Researcher: The target is a Rieske domain-containing protein from Sedentaria: MADSNWHKVGDVTSLSRRRCHPLYAETNKNDDLVLLFARGQFHAMEAWCSHLGGPLFKGDIEDFQGRPHIMCPWHGYMFDVEKGTNSIGLRQEVFPTKVEEGHVWVQYKCPLKLEPIGR

The starting nanobody, numbered sequentially, is: EVQLVESGGGLVQPGGSLRLSCAASGFTFPNGNMSWVRQAPGKGLEWVSYIKDDGSRTNYADSVKGRFTISRDNSKNTLYLQMNSLRAEDTASYYCARRYFGPEIRLVWGQGTLVTVSS

Predicted complex (target, then binder):
């Protein structure tokens, strides 16, 4: 069973209204993810750009070479939303998503929340 | 105050090796994801390498892959870059960088360490 660590992150209808949502990890801020919605599908990846740590959830989804990419707002590097790849060798780790019974689920090592954790 | 201090730069012949260090201090939360970047004289910033906060994943620019190795010792708050088979085009100031999760999220880097590859 490869799917034992699935975590519910929210309602499909609500989450599909915006292209990006930060997902706050209960472990620490470095583990935060971004939930991306493109071409009717959800994708999850590391929230912080592997270049210099820019916040991908503040970026834009752009079509590049026929595929949706998330563009980091700090330096403009783009990552394929499905594969997490970039043309110069930067890579974002990506995580499986699924839609089940009207909810979006992400496979990850810890629970994820739509609201900021702690202060 | 949070601080990163690079060291280990110097003059080296082509084909030689250098080991750079980056000492981190003043951070009050878990270790962060870190990168090495470089800037050749008169050029823009070039990403070199990335390492995850727990060391579990590394990435390299194609221009250095196979020659450079990023590593970290979290017990010493120190990041390393082992540079082998150095070439003239590796001449640059090298900076380490990470994100600081303070009252405002910001990028922290040091003053850099100069590497000169010349015969």
């Amino acid at each position: 069973m490869a799917d034992s660590n699935w975590h519910k992150v929210g309602d499909v209808t609500s989450l599909s209204r915006r292209r990006c949502h930060p997902l706050y990890a209960e472990t620490n801020k470095n583990d935060d993810l971004v939930l991306l919605f493109a071409r009717g599908q959800f994708h999850a990846m590391e929230a912080w750009c592997s270049h210099l740590g820019g916040p991908l959830f503040k970026g834009d989804i752009e079509d590049f070479q026929g595929r949706p990419h998330i563009m980091c707002p700090w330096h403009g590097y783009m990552f394929d939303v499905e594969k997490g790849t970039n043309s110069i060798g930067l890579r974002q780790e990506v995580f499986p998503t699924k839609v089940e019974e009207g909810h979006v689920w992400v496979q990850y090592k810890c629970p994820l929340k739509l609201e900021p954790i702690g202060r | 105050e949070v601080q990163l201090v690079e060291s280990g730069g110097g003059l080296v012949q082509p084909g030689g090796s250098l080991r750079l260090s980056c000492a981190a201090s003043g951070f009050t939360f878990p270790n962060g994801n870190m990168s090495w970047v470089r800037q050749a004289p008169g050029k823009g910033l070039e990403w070199v390498s990335y390492i995850k906060d727990d060391g579990s994943r590394t990435n390299y620019a194609d221009s250095v892959k196979g020659r450079f190795t990023i590593s970290r010792d979290n017990s010493k708050n120190t990041l390393y870059l082992q540079m082998n088979s150095l070439r003239a085009e590796d001449t640059a100031s090298y900076y380490c960088a990470r994100r600081y999760f303070g009252p405002e999220i910001r990028l922290v880097w040091g003053q850099g360490t100069l590497v000169t590859v010349s015969s």

Modeller: Every structure and binding effect discussed here is predicted by computation, not measured.

Researcher: The first mutant changes the binder's CDR3: I to D at position 105 and R to Q at 106. I105 rests against target W48, while R106 has no lasting contact. Would you expect these to help engagement?

Modeller: Yes, they should help, and this becomes the current lead. Neither new residue makes steady contact, though binder R99 now reaches target W74. The loop may settle differently, but neither mutation can be credited alone.

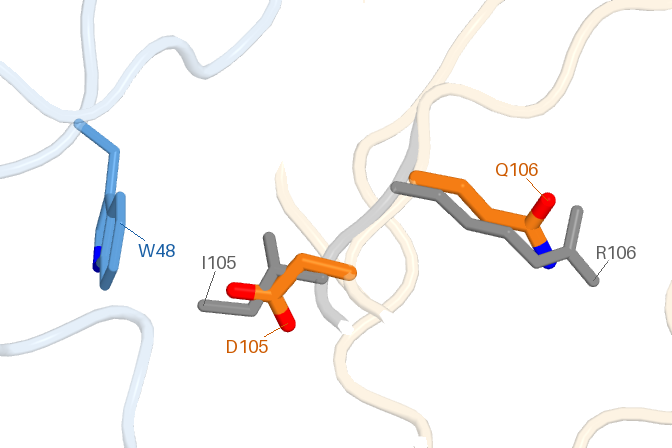
I to D at 105 and R to Q at 106 near target W48, with old side chains gray, new ones orange and target residues blue. Dashes in these pictures mark polar contacts in a single prediction; the description keeps to bonds found in a majority of the models.

Researcher: Take G to L at 32 in CDR1, with R to F at 99 in CDR3. G32 grazes target N30; R99 lies against target W48, G53 and W74 and hydrogen-bonds to G53's backbone. Does this mutant hold on more tightly?

Modeller: Seemingly not; its predicted grip loosens. L32 still only grazes, and F99 lies along target C49 to G53. Despite new contacts elsewhere, losing arginine's hydrogen bond may matter, though either mutation could be responsible.

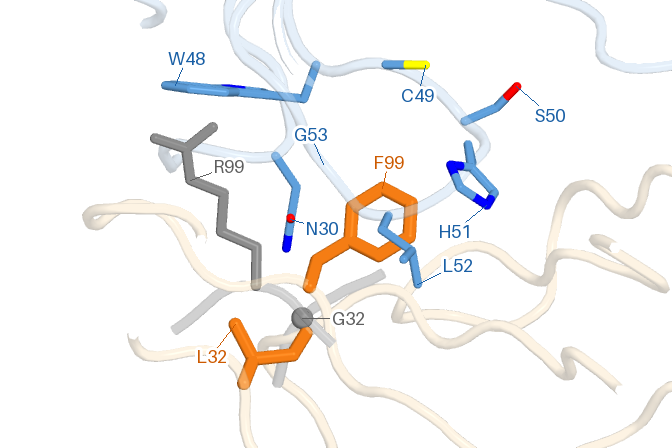
R to F at 99 and G to L at 32, with target N30 and W48 to G53.

Researcher: Does changing only that lightly touching glycine, G to S at 32, make the binder stickier?

Modeller: No, it is predicted to be far less sticky, with no reliable bound arrangement. The contacts don't explain this, and crowding alone is unlikely, since the mutant carrying the larger leucine still docks.

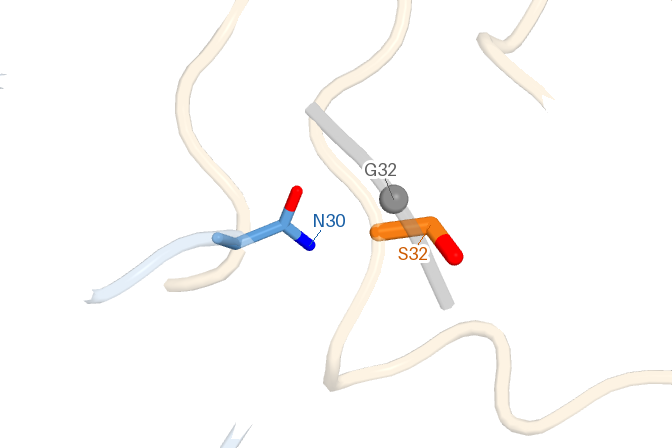
G to S at 32 beside target N30.

Researcher: If we swap R to G at 99, removing the side chain that meets target W48, G53 and W74, does the hold change?

Modeller: Yes, the model loses hold badly and finds no convincing placement. Arginine's reach and hydrogen bonding probably anchor CDR3.

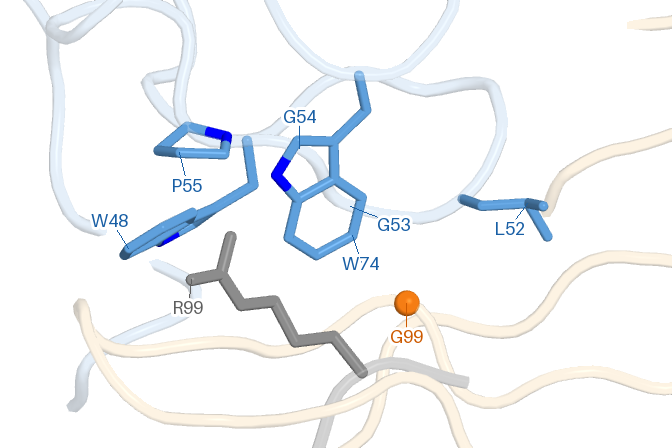
R to G at 99 near target W48, G53 and W74.

Researcher: In CDR2, R57 forms salt bridges with target E46 and E93 and bonds to target R91's backbone. Would R to Q at 57 give a stronger or weaker candidate?

Modeller: Weaker, the prediction suggests. Neutral glutamine keeps the backbone bond but loses both bridges. Binder K52 leaves target D31 for those glutamates, which apparently want a positive partner.

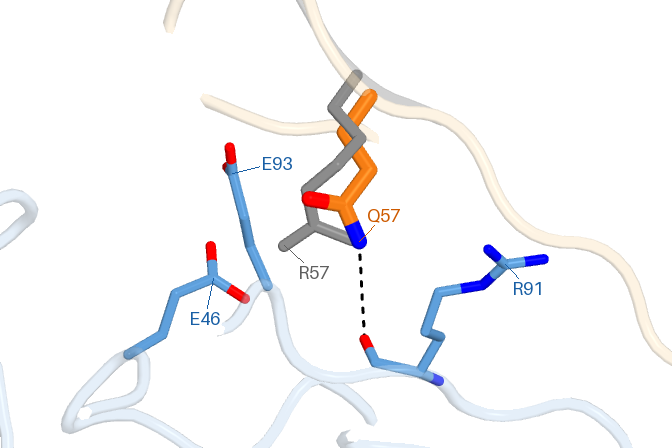
R to Q at 57 with target E46, R91 and E93.

Researcher: CDR2's Y50 sits against target S50, and CDR3's A97 brushes target L52. Does Y to K at 50, with A to S at 97, hurt binding?

Modeller: Yes, predicted binding suffers greatly, leaving no trustworthy complex. Trading an aromatic face for a charge may spoil the packing, but the two mutations aren't separated.

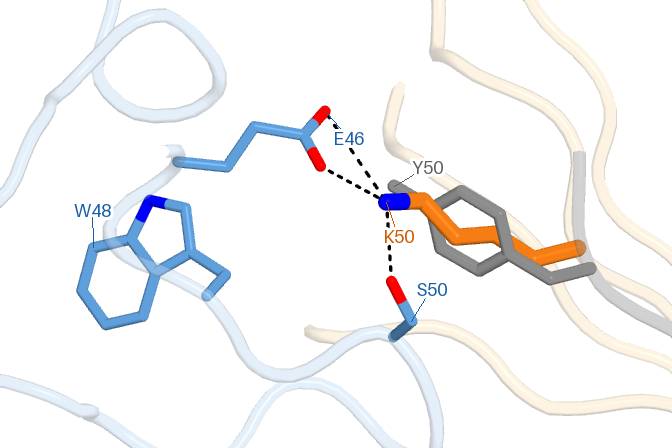
Y to K at 50 near target E46, W48 and S50.

Researcher: CDR1's N33 only skims target N30. Would you expect N to Q at 33 to help?

Modeller: Yes, it should, and it joins the current lead. Q33 hydrogen-bonds to the backbone of target C49; one extra methylene probably brings the amide within reach.

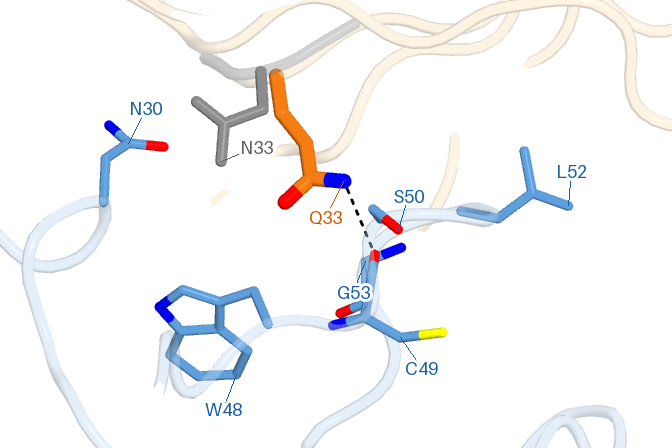
N to Q at 33 near target N30 and C49.

Researcher: CDR3's P103 has no steady partner. Does P to R at 103 tighten the hold?

Modeller: Seemingly not; the predicted grip stays similar. Arginine finds no partner either, so proline stays.

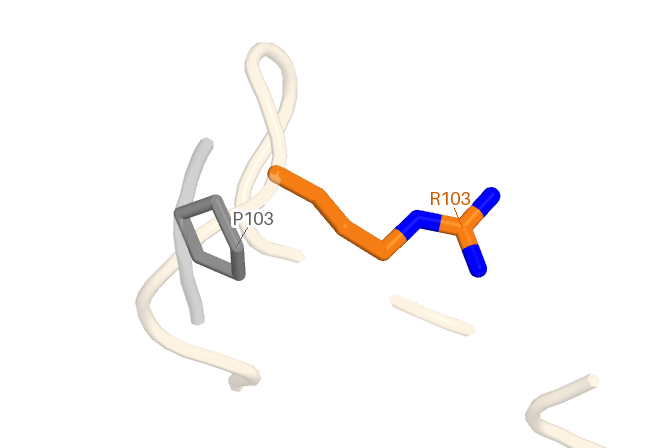
P to R at 103, with the old binder overlaid on the new pose and no target residue close enough to draw.

Researcher: G32 still grazes target N30. With Q33 beside it, does G to S at 32 make the binder stickier?

Modeller: No, again far less sticky in the model, with no dependable docking. Glycine may allow a backbone shape that CDR1 needs.

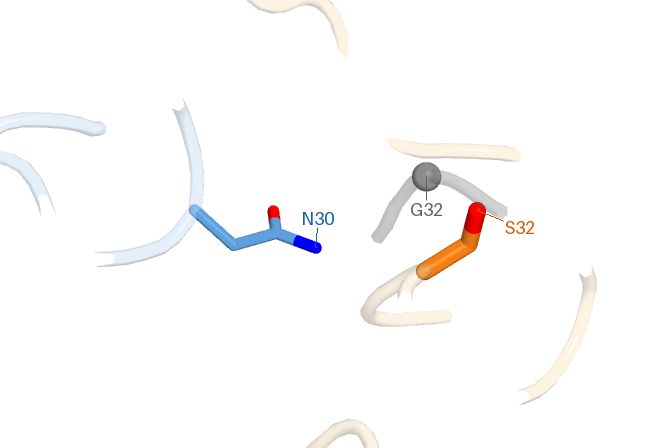
G to S at 32 in the Q33 binder, beside target N30.

Researcher: If we swap Q to M at 33, replacing the amide bonded to target C49, does the binder hold on differently?

Modeller: Yes, it is predicted to lose some hold. Methionine nestles against target S50, L52 and G53, but that packing apparently cannot replace the hydrogen bond.

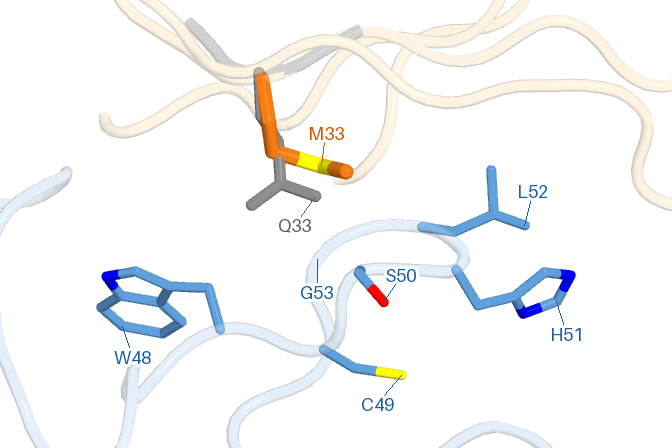
Q to M at 33 along target W48 to G53.

Researcher: Would R to T at 57, where arginine engages target E46, E93 and R91, be stronger or weaker?

Modeller: Much weaker, by prediction. Threonine scarcely reaches target E93, and binder K52 switches from target D31 to E46. Losing the backbone bond as well as the charge may explain why it fares worse than glutamine.

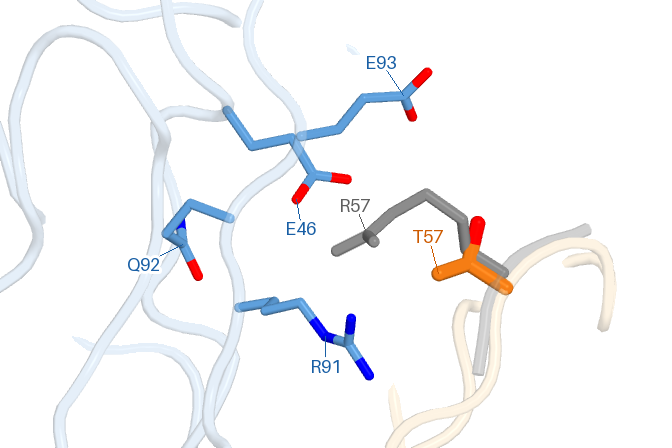
R to T at 57 with target E46 and R91 to E93.

Researcher: CDR2's D53 touches and hydrogen-bonds to target N30, close to the like-charged target D31. Does D to H at 53 hurt, paired with R to N at 57, the residue bridging those glutamates?

Modeller: Yes, modelled binding drops sharply. H53 touches target N30 without the bond, N57 only brushes target R91, and binder K52 again leaves target D31. Either mutation could contribute.

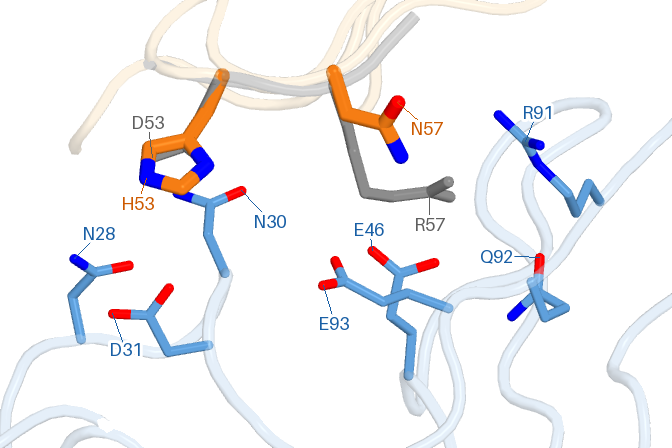
R to N at 57 and D to H at 53 near target N30, D31, E46, R91 and E93.

Researcher: Would you expect D to T at 53 alone, removing that negative charge beside target N30 and D31, to help?

Modeller: No, it should greatly hinder engagement. Threonine hardly meets target N30, and binder K52 moves from target D31 to E93. Aspartate's hydrogen bond, and perhaps its positioning of K52, seem to outweigh any repulsion.

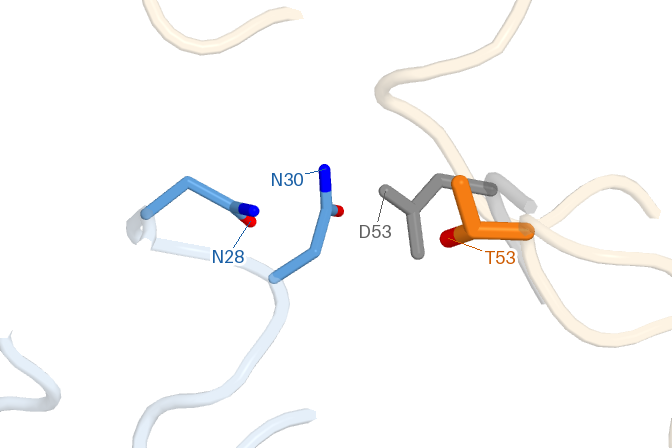
D to T at 53 near target N28 and N30.

Researcher: CDR3's L107 leans on target L52 and W74. Does L to V at 107 grip more tightly?

Modeller: Seemingly yes, in the model, and valine enters the current lead. It keeps both partners, while binder N59 loses its bond to target R91's backbone. The contacts don't explain the gain; a smaller hydrophobic side chain may simply fit better.

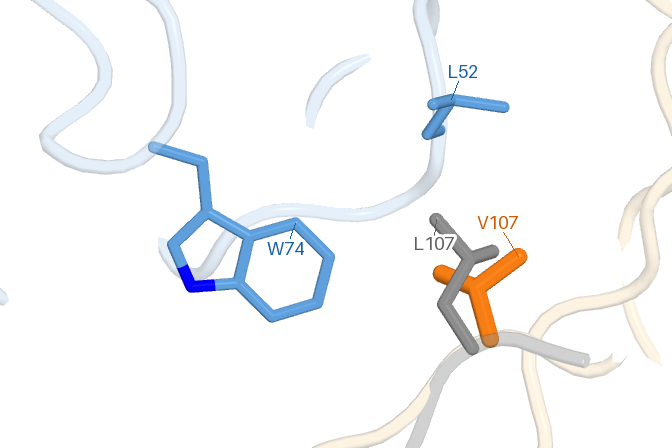
L to V at 107 against target L52 and W74.

Researcher: Q33 still bonds to target C49. Does reverting Q to N at 33 make it stickier?

Modeller: No, predictably shorter in reach, it is modelled as less sticky. Asparagine only skims target N30, and binder F101 loses contact with that residue. Amide length seems to matter.

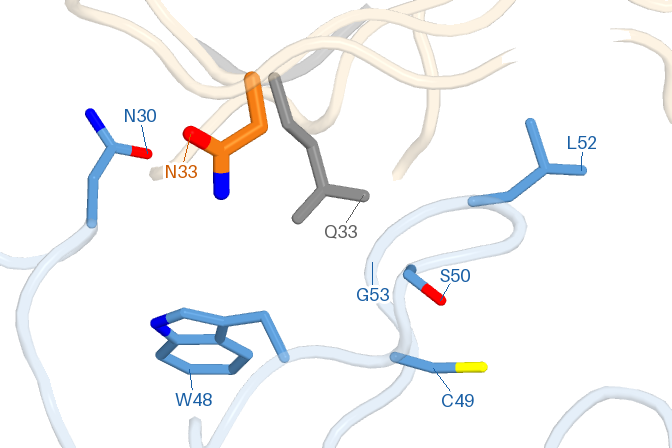
Q to N at 33 near target N30 and C49.

Researcher: If we swap that same C49-bonded glutamine, Q to Y at 33, does the hold change?

Modeller: Yes, the predicted hold falls drastically, with no credible bound position. The rigid ring may be too bulky here.

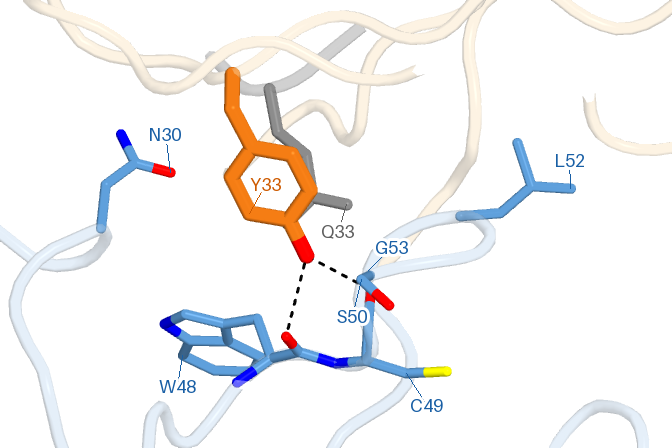
Q to Y at 33 near target N30 and W48 to S50.

Researcher: CDR1's N31 makes a backbone hydrogen bond with target N30, and Q33 bonds to target C49. Would N to Y at 31 with Q to R at 33 be stronger or weaker?

Modeller: Far weaker, the prediction indicates. R33 bonds to target N30's backbone and pairs with target E46, but both original bonds vanish, and binder K52 trades target D31 for E93. The new bonds apparently don't compensate; neither mutation is isolated.

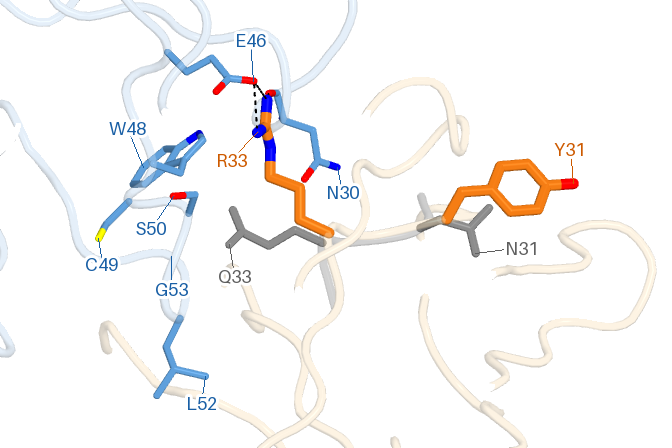
Q to R at 33 and N to Y at 31 near target N30, E46 and C49.

Researcher: Does Q to N at 33 with R to P at 99 hurt? The old residues bond to target C49 and G53 respectively, and R99 also touches target W74.

Modeller: Yes, predicted binding is hurt severely. N33 rests on target N30, P99 has no stable contact, and binder D105 shifts its salt bridge from target K58 to K29. Asparagine alone costs less, so proline probably adds to the damage.

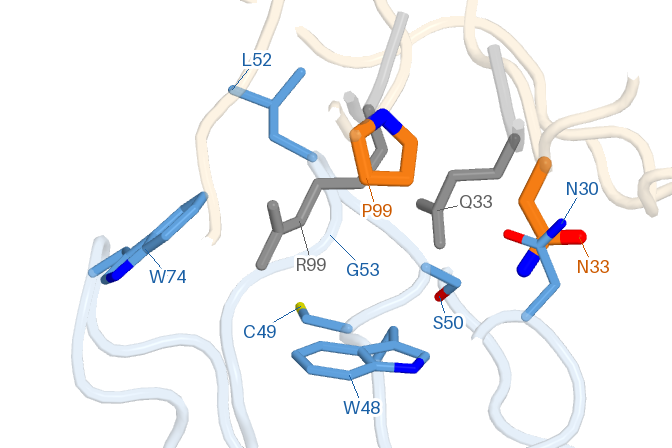
R to P at 99 and Q to N at 33 near target N30, C49, G53 and W74.

Researcher: CDR3's Q106 has no lasting contact. Would you expect Q to E at 106 to help?

Modeller: No, predicted engagement seems unaffected, so glutamine stays. Glutamate also finds no partner, and binder D105 loses target K58 and W74 at no evident cost.

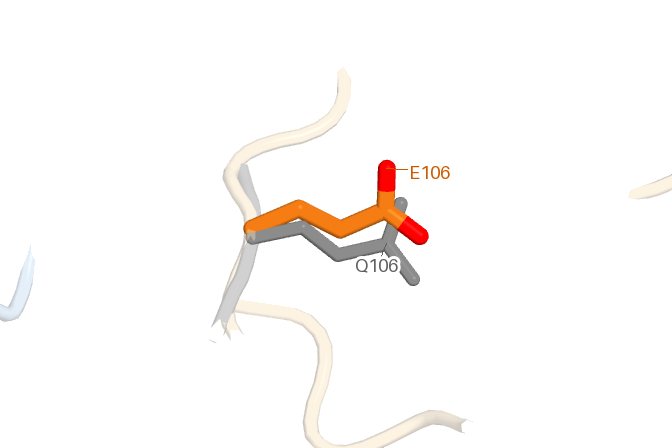
Q to E at 106, with no target residue close enough to draw.

Researcher: Which design is best overall?

Modeller: The one carrying Q33, D105, Q106 and V107, predicted to bind far better than the start: EVQLVESGGGLVQPGGSLRLSCAASGFTFPNGQMSWVRQAPGKGLEWVSYIKDDGSRTNYADSVKGRFTISRDNSKNTLYLQMNSLRAEDTASYYCARRYFGPEDQVVWGQGTLVTVSS

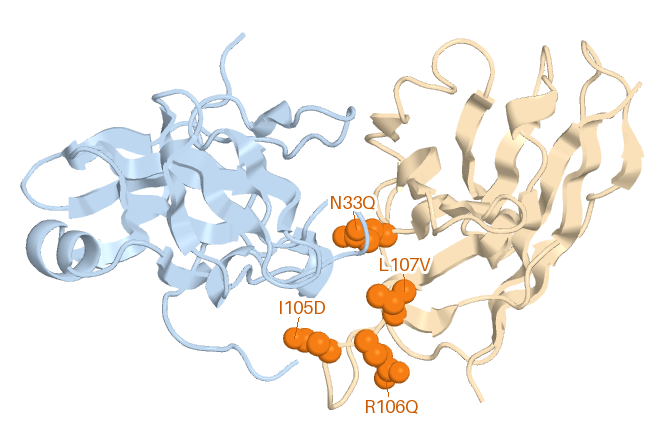
The whole final complex, with the target pale blue, the binder pale orange and the changed side chains as orange spheres.

Researcher: What does this target want from a binder?

Modeller: The predictions favor hydrogen bonds to its loop backbone, from binder Q33 to C49, S35 to H51 and R99 to G53. They favor long, positive R57 at target E46 and E93, and D53 at target N30, with binder K52 paired to target D31.

Around those bonds, binder W47, Y50 and F101 supply aromatic packing, and a compact hydrophobic residue at 107 suits target L52 and W74. Binder positions 103 and 106 tolerate the changes tried. The predictions argue against serine for glycine at 32, a shorter, bulkier or nonpolar residue at 33, threonine at 53, and giving up arginine at 57 or 99.